The target was a ribosomal-protein-alanine N-acetyltransferase from Fructobacillus: MLRAATNEDLEMIAGIAESAFGQHNPLPRNLIAQQLSAGRVSYLIDGSGAAFISFSQVLDEIEIYDLAVVKGRQGQGIGQVLFNTFLQEYADNHFFLEVAEGNLAARHIYEKMGFQQYHERSNYYQDGQTAILMEKKP

The starting binder was an antibody Fv: VH: EVQLVQSGAEVKKPGASVKVSCKASGYTFTRYSIHWVRQAPGQGLEWIGGIFFRLGTKVYRRKFQGRVTMTADTSTSTVYMELSSLRSEDTAVYYCARLVGLGTFDVWGQGTLVTVSS VL: DVQVTQSPSSLSASVGDRVTITCRSSQSDPILIELATYSWYLHKPGKAPQLLIYETSRRASGVPDRFSGSGSGTDFTLTISSLQPEDFATYYCMQYFDLLATFGQGTKVEIK

Backbone model:
Amino acid sequence: MLRAATNEDLEMIAGIAESAFGQHNPLPRNLIAQQLSAGRVSYLIDGSGAAFISFSQVLDEIEIYDLAVVKGRQGQGIGQVLFNTFLQEYADNHFFLEVAEGNLAARHIYEKMGFQQYHERSNYYQDGQTAILMEKKP
Amino acid sequence: EVQLVQSGAEVKKPGASVKVSCKASGYTFTRYSIHWVRQAPGQGLEWIGGIFFRLGTKVYRRKFQGRVTMTADTSTSTVYMELSSLRSEDTAVYYCARLVGLGTFDVWGQGTLVTVSS
Amino acid sequence: DVQVTQSPSSLSASVGDRVTITCRSSQSDPILIELATYSWYLHKPGKAPQLLIYETSRRASGVPDRFSGSGSGTDFTLTISSLQPEDFATYYCMQYFDLLATFGQGTKVEIK
Repeated sequence: MLRAATNEDLEMIAGIAESAFGQHNPLPRNLIAQQLSAGRVSYLIDGSGAAFISFSQVLDEIEIYDLAVVKGRQGQGIGQVLFNTFLQEYADNHFFLEVAEGNLAARHIYEKMGFQQYHERSNYYQDGQTAILMEKKP
Repeated sequence: EVQLVQSGAEVKKPGASVKVSCKASGYTFTRYSIHWVRQAPGQGLEWIGGIFFRLGTKVYRRKFQGRVTMTADTSTSTVYMELSSLRSEDTAVYYCARLVGLGTFDVWGQGTLVTVSS
Repeated sequence: DVQVTQSPSSLSASVGDRVTITCRSSQSDPILIELATYSWYLHKPGKAPQLLIYETSRRASGVPDRFSGSGSGTDFTLTISSLQPEDFATYYCMQYFDLLATFGQGTKVEIK
């Protein structure tokens, strides 16, 4: 279902990111190329080629970065399948992510997925909002 | 034919509890979750919660947490929703619905009118 | 909790009109936005809700092709290309992700 991306997947990943994020795209092509080449950020692509998740891994610690679904395939639950599959396949790892403190709905959802707040960083976002740092233990 | 058949209308006084049943047929009962949705007069549809057999869990909307309990009897393929400490605002038609796929309510019960009045 | 807001809340239309109803989610988390699925339901007084559109754009069995759905991110639409007499009803979008379902407040489509 999920496959690890190689340098040959650069254009696919860049296309998904451009489609999903549009004018707010945090992943320009040259950044993705650098990440794939350096090998510090991993990309997993779903079987349809419509979505990816990106993360870094050091030992058993995984930092989740971005999840993207091509615009024409959004709202169809593909992202949910991708995310759940990722968490299951890497379940013996210690996951980390961040969420805006004011997004109580997202914090609750992550808690139900097994994440717990372990730290916060004041004035992390450009609007001055605090980031809640969450972890999911193996 | 997949069907969800609900128990009949109820009239209750404030402070009482109500327990509505939803009997499923035509499919493997424990394969899909069953959810409850209500509509009060003049209001929209409101999701209450669901019971997820394969995950072994129940999830309730925060508003109903502490007042709602969902249970099931797998031998009769029946789900129950109990709502306690009833108030007049709880007067509504209560529907059960089956969730399929990646988040779709494809089959609905006929609805059960619950009236809360003094 | 995540809010789902429909626009308009009501509208008056004639048979044959094109009707567009929009649905917006309050979710702003970049990961969770991508997880949701969206569906549309028709509801008439005295009847159970009826599934129209699921997974953004797929018509349920038996739903006429004048109904279509589209959208991305947190903004989704239901379009009725040529309104028929049986289409006067209240329409609901619903967002589902992570075991939680959230209905919009509904859009009542009335005969002009």

The site comprised a strand (Leu67 to Val69), a loop (Gln74 to Gly77), the following helix (Gly79 to Phe83), and Asn103 with a second helix (Ala105 to Met113). The light chain made most of the starting contacts, chiefly through CDR-L1. Binder residues are marked HC (heavy chain) or LC (light chain) and numbered sequentially along each chain; unmarked residues belong to the target. All structures and changes in binding were computed, and none was tested by experiment.

The first round put leucine in place of LC Ile31, which lay against Leu67 and Phe83. Predicted binding was reduced. The variant could not be placed reliably on the target, but since the two side chains are isomers, shape probably mattered here beyond hydrophobicity.

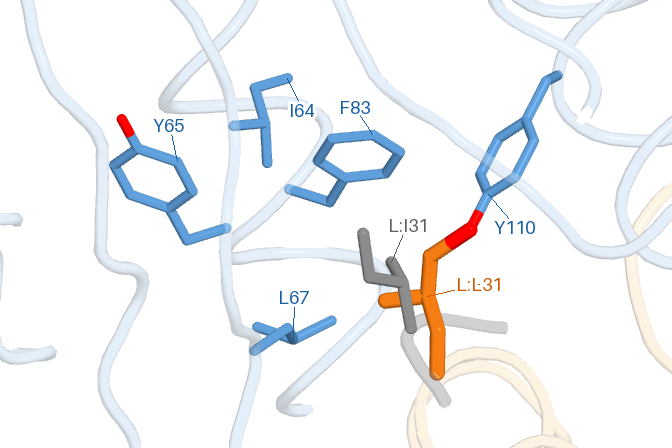
Leucine (orange) in place of LC Ile31 (gray), with target residues in blue, including Leu67, Phe83 and Tyr110. In every panel, a dashed line is a polar contact in that particular model; the text goes by what most predictions agree on, which may be fewer bonds.

Round 2 placed phenylalanine at LC Leu32, which contacted Ala106, Ile109 and Tyr110 on the second helix. The variant was expected to be a much weaker binder. Its position was uncertain; the rigid ring may have been too bulky for the space among these residues.

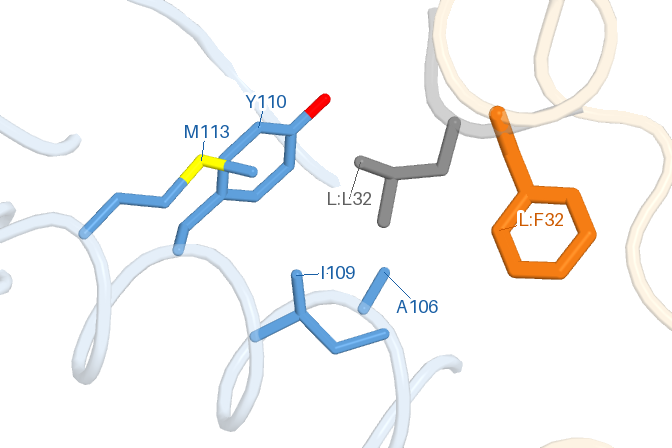
Phenylalanine in place of LC Leu32, overlaid on the earlier complex near Ala106, Ile109 and Tyr110.

Round 3 combined lysine in place of LC Glu34 with glycine in place of LC Asp98. The glutamate lay along Leu67, Ala68 and Val69, hydrogen-bonding to Gln74 and the Val69 backbone. The aspartate touched Ile109 and Met113, and its backbone bonded to Gln80. Predicted binding was greatly reduced, and no dependable complex emerged. Lysine cannot accept hydrogen bonds as a carboxylate does, and glycine may have loosened CDR-L3.

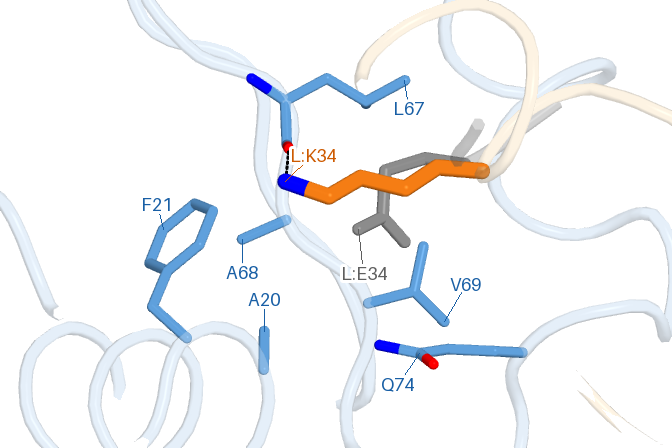
Lysine in place of LC Glu34, with Leu67, Ala68, Val69 and Gln74.

Round 4 introduced alanine in place of LC Thr56, a CDR-L2 residue hydrogen-bonded to the backbones of Gln74 and Gly75. Predicted binding was improved. Alanine gave up those bonds and rested against Gly75, while LC Phe76 gained contact with Gln74. A smaller side chain may have let the target loop settle closer. This variant became the parent, the design on which further substitutions were made and judged.

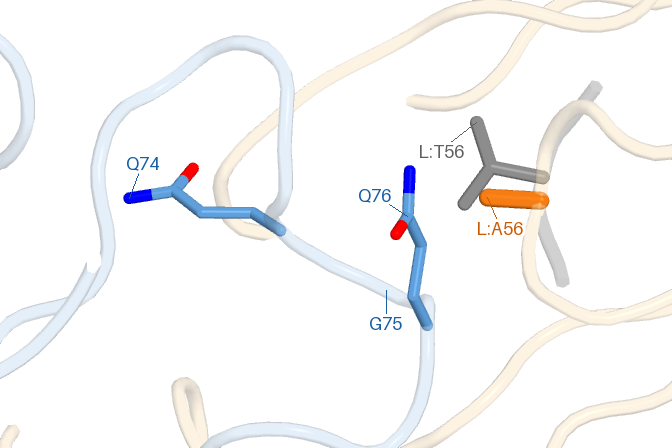
Alanine in place of LC Thr56, with Gln74, Gly75 and Gln76.

Round 5 paired asparagine in place of HC Phe105, which had no consistent target contact, with leucine in place of LC Glu34, which lined the strand and bonded to the Val69 backbone. The pair was expected to reduce affinity sharply, and the binding geometry was unresolved. Leucine could not supply that hydrogen bond, although losing the aromatic ring might also have disturbed CDR-H3.

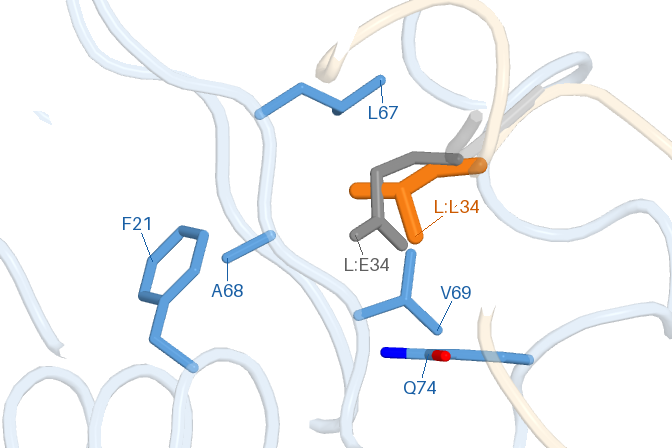
Leucine in place of LC Glu34, with Phe21, Leu67, Val69 and Gln74.

In round 6, histidine replaced LC Leu32 against Ala106, Ile109 and Tyr110. Predicted binding was much weaker. No new contacts could be assigned, but a polar ring was probably a poor match for this largely hydrophobic patch.

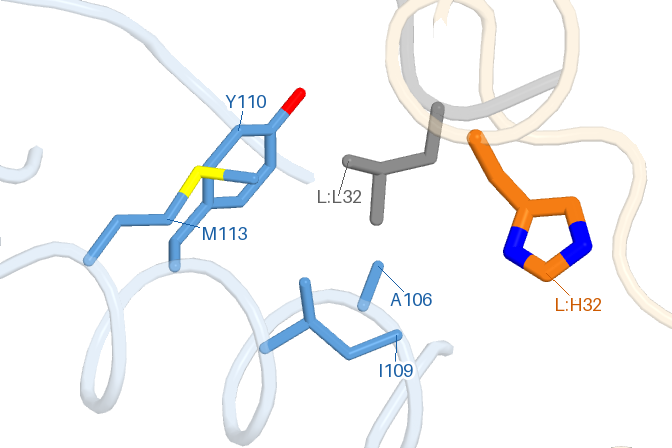
Histidine in place of LC Leu32, overlaid on the parent complex near Ala106, Ile109 and Tyr110.

Round 7 put isoleucine in place of HC Val59, which only grazed Lys112, and leucine in place of LC Ser28, which hydrogen-bonded to Asn103. Predicted binding fell steeply, leaving no trustworthy model of the interface. Loss of the serine hydroxyl seemed a likelier cause than the conservative HC substitution, though neither was tested alone.

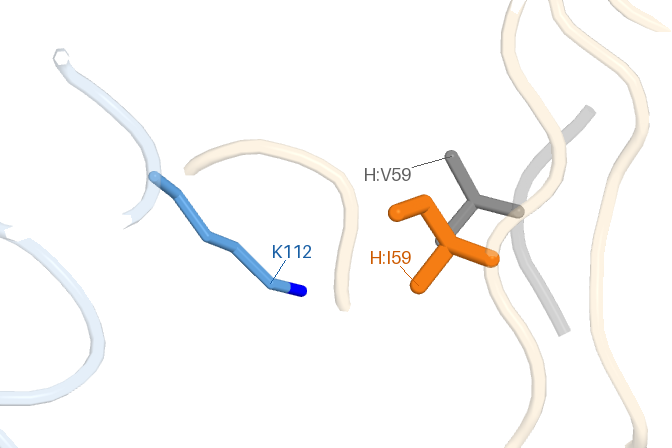
Isoleucine in place of HC Val59, with Lys112.

Round 8 placed aspartate at LC Ser28, the partner of Asn103, and threonine at LC Glu34, which ran along Leu67 to Val69. This variant was expected to be a far weaker binder, and its orientation on the target was uncertain. Threonine may have been too short to reach the Val69 backbone, while aspartate could not donate a hydrogen bond as serine can.

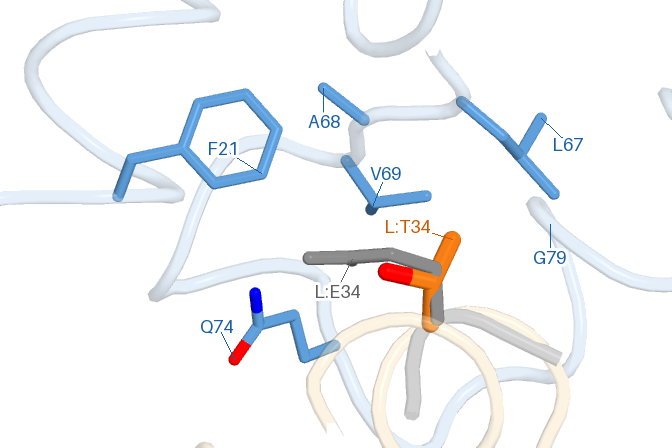
Threonine in place of LC Glu34, with Leu67, Ala68, Val69 and Gln74.

Round 9 introduced threonine in place of HC Leu102, which touched Gly77 and Val81, and valine in place of LC Asp98, which in the parent touched Ile109. Predicted binding was greatly improved, and the variant became the parent. HC Thr102 kept the Gly77 contact, and its backbone bonded to Gln80, as did that of LC Leu35. LC Val98 met Ile109 and Met113, and LC Leu100 reached Ile109. Contacts of LC Thr37 with Gln76 and LC Ser72 with Gln74 were lost. Removing a charge beside hydrophobic residues plausibly helped, but the two substitutions' contributions could not be separated.

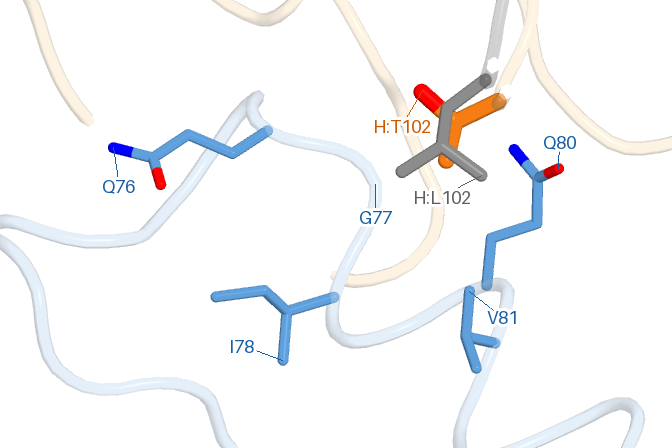
Threonine in place of HC Leu102, with Gln76, Gly77, Gln80 and Val81.

Round 10 combined lysine in place of LC Ser28, still bonded to Asn103, with tyrosine in place of LC Leu100, which lay against Ile109. Predicted binding was weaker. Lysine only brushed Asn103, while tyrosine left Ile109 to contact His108 and Lys112, hydrogen-bonding to the histidine. The new interactions apparently did not make up for those given up.

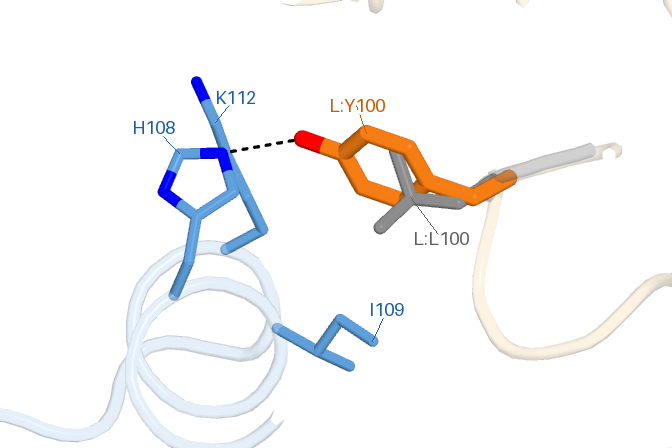
Tyrosine in place of LC Leu100, with His108, Ile109 and Lys112.

Round 11 put phenylalanine in place of LC Leu32, on the second helix, and isoleucine in place of LC Glu34, which lined the strand and bonded to Gln74. The pair was expected to reduce affinity greatly, and no reliable complex was obtained. Phenylalanine alone had been similarly costly in round 2, so this result said little about isoleucine.

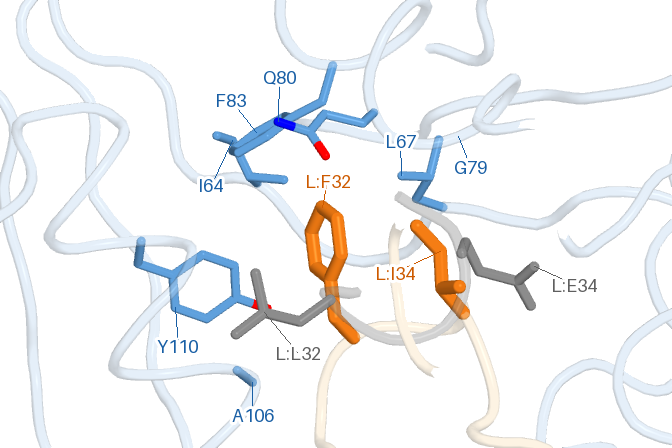
Isoleucine at LC Glu34 and phenylalanine at LC Leu32, with Leu67, Phe83, Ala106 and Tyr110.

In round 12, valine replaced LC Thr37, which made only glancing contact with Gly75, Gln76, Gly77 and Gln80. Predicted binding was essentially unchanged, and the parent was retained. Valine rested against Gln80, but LC Leu35 lost its contacts with Gly79 and Gln80, including the backbone hydrogen bond. The gain and losses may have cancelled.

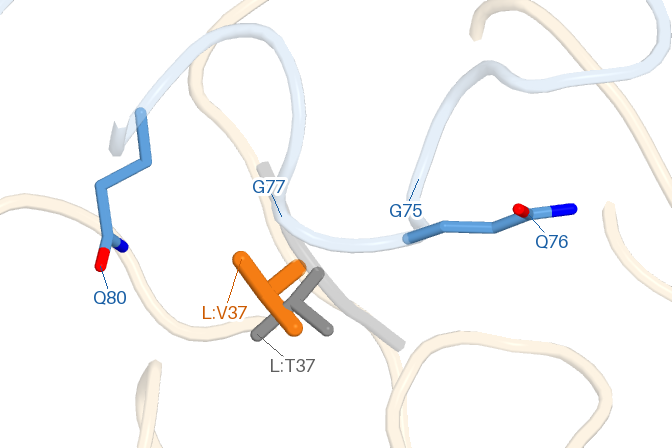
Valine in place of LC Thr37, with Gly75, Gln76, Gly77 and Gln80.

Round 13 paired glutamine in place of LC Thr37, beside the target loop, with leucine in place of LC Phe97, which contacted Ile109. Predicted binding was much stronger, and both substitutions were carried forward. Glutamine lay against Gln76 and Gly77, and leucine kept the Ile109 contact. HC Thr102 bonded to the Gln76 backbone, and LC Ser72 regained Gln74, while LC Glu34 packed less against Val69. Gln80 now bonded to the backbone of LC Val98 instead of those of HC Thr102 and LC Leu35. Glutamine's longer reach, leucine's smaller bulk, or both may have improved the fit.

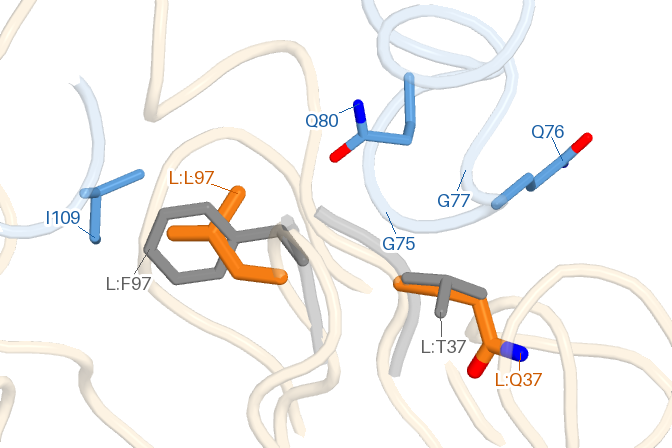
Glutamine at LC Thr37 and leucine at LC Phe97, with Gln76, Gly77, Gln80 and Ile109.

Round 14 put aspartate in place of LC Leu32, still seated among Ala106, Ile109 and Tyr110. The variant was expected to be a much weaker binder and could not be positioned with confidence. Burying a carboxylate there would probably cost hydration as well as hydrophobic contact.

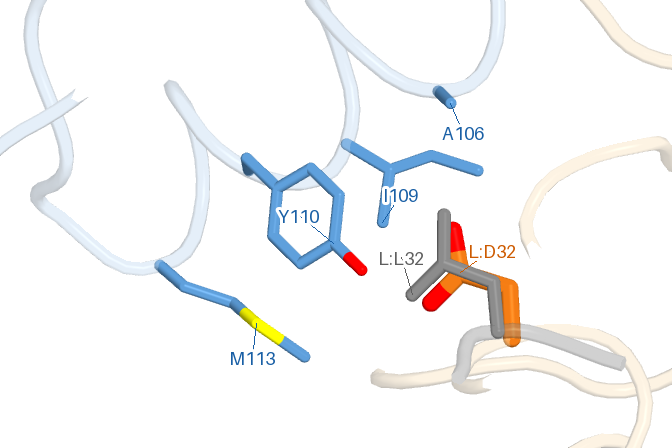
Aspartate in place of LC Leu32, overlaid on the parent complex near Ala106, Ile109 and Tyr110.

Round 15 combined lysine in place of LC Glu34, bonded to Gln74 and the Val69 backbone, with valine in place of LC Leu35, which touched Leu67, Gly79, Gln80 and Phe83. Predicted binding was sharply reduced, and the new contacts were undetermined. Lysine probably disrupted the hydrogen bonds, and the shorter valine may have left a cavity.

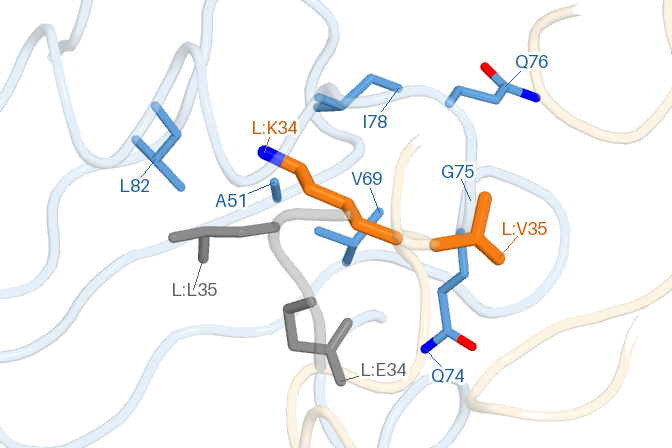
Lysine at LC Glu34 and valine at LC Leu35, overlaid on the parent complex near Val69, Gln74 and Gly75.

The best design was that of round 13, with predicted binding far stronger than at the start. It carried HC Thr102 and LC Gln37, Ala56, Leu97 and Val98: VH: EVQLVQSGAEVKKPGASVKVSCKASGYTFTRYSIHWVRQAPGQGLEWIGGIFFRLGTKVYRRKFQGRVTMTADTSTSTVYMELSSLRSEDTAVYYCARLVGTGTFDVWGQGTLVTVSS VL: DVQVTQSPSSLSASVGDRVTITCRSSQSDPILIELAQYSWYLHKPGKAPQLLIYEASRRASGVPDRFSGSGSGTDFTLTISSLQPEDFATYYCMQYLVLLATFGQGTKVEIK

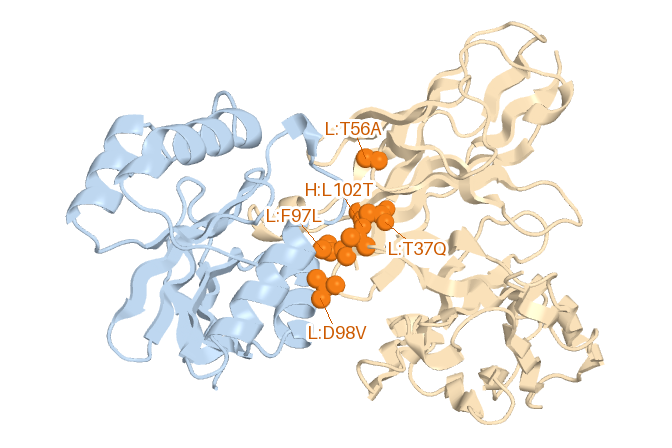
The final complex, with the target pale blue, the binder pale orange and the substituted side chains as orange spheres.

Overall, the predictions favored an interface built around CDR-L1, with aliphatic side chains on the target's hydrophobic surfaces: LC Ile31 and LC Leu35 by Leu67, and LC Leu32 among Ala106, Ile109 and Tyr110. They also favored keeping LC Glu34 to bond with Gln74 and the Val69 backbone, and LC Ser28 to bond with Asn103, although these two and LC Leu35 were only changed in pairs. Beside Gly75, a small alanine was preferred at LC position 56. Neutral polar residues by the target loop (HC Thr102, LC Gln37) and aliphatic ones on Ile109 (LC Leu97, LC Val98) were supported in combination.

The predictions argued most directly against rings or a negative charge at LC position 32, and against even altered branching at LC position 31. Less directly, they argued against exchanging the hydrogen-bonding side chains at LC positions 28 and 34 for hydrophobic or differently charged ones.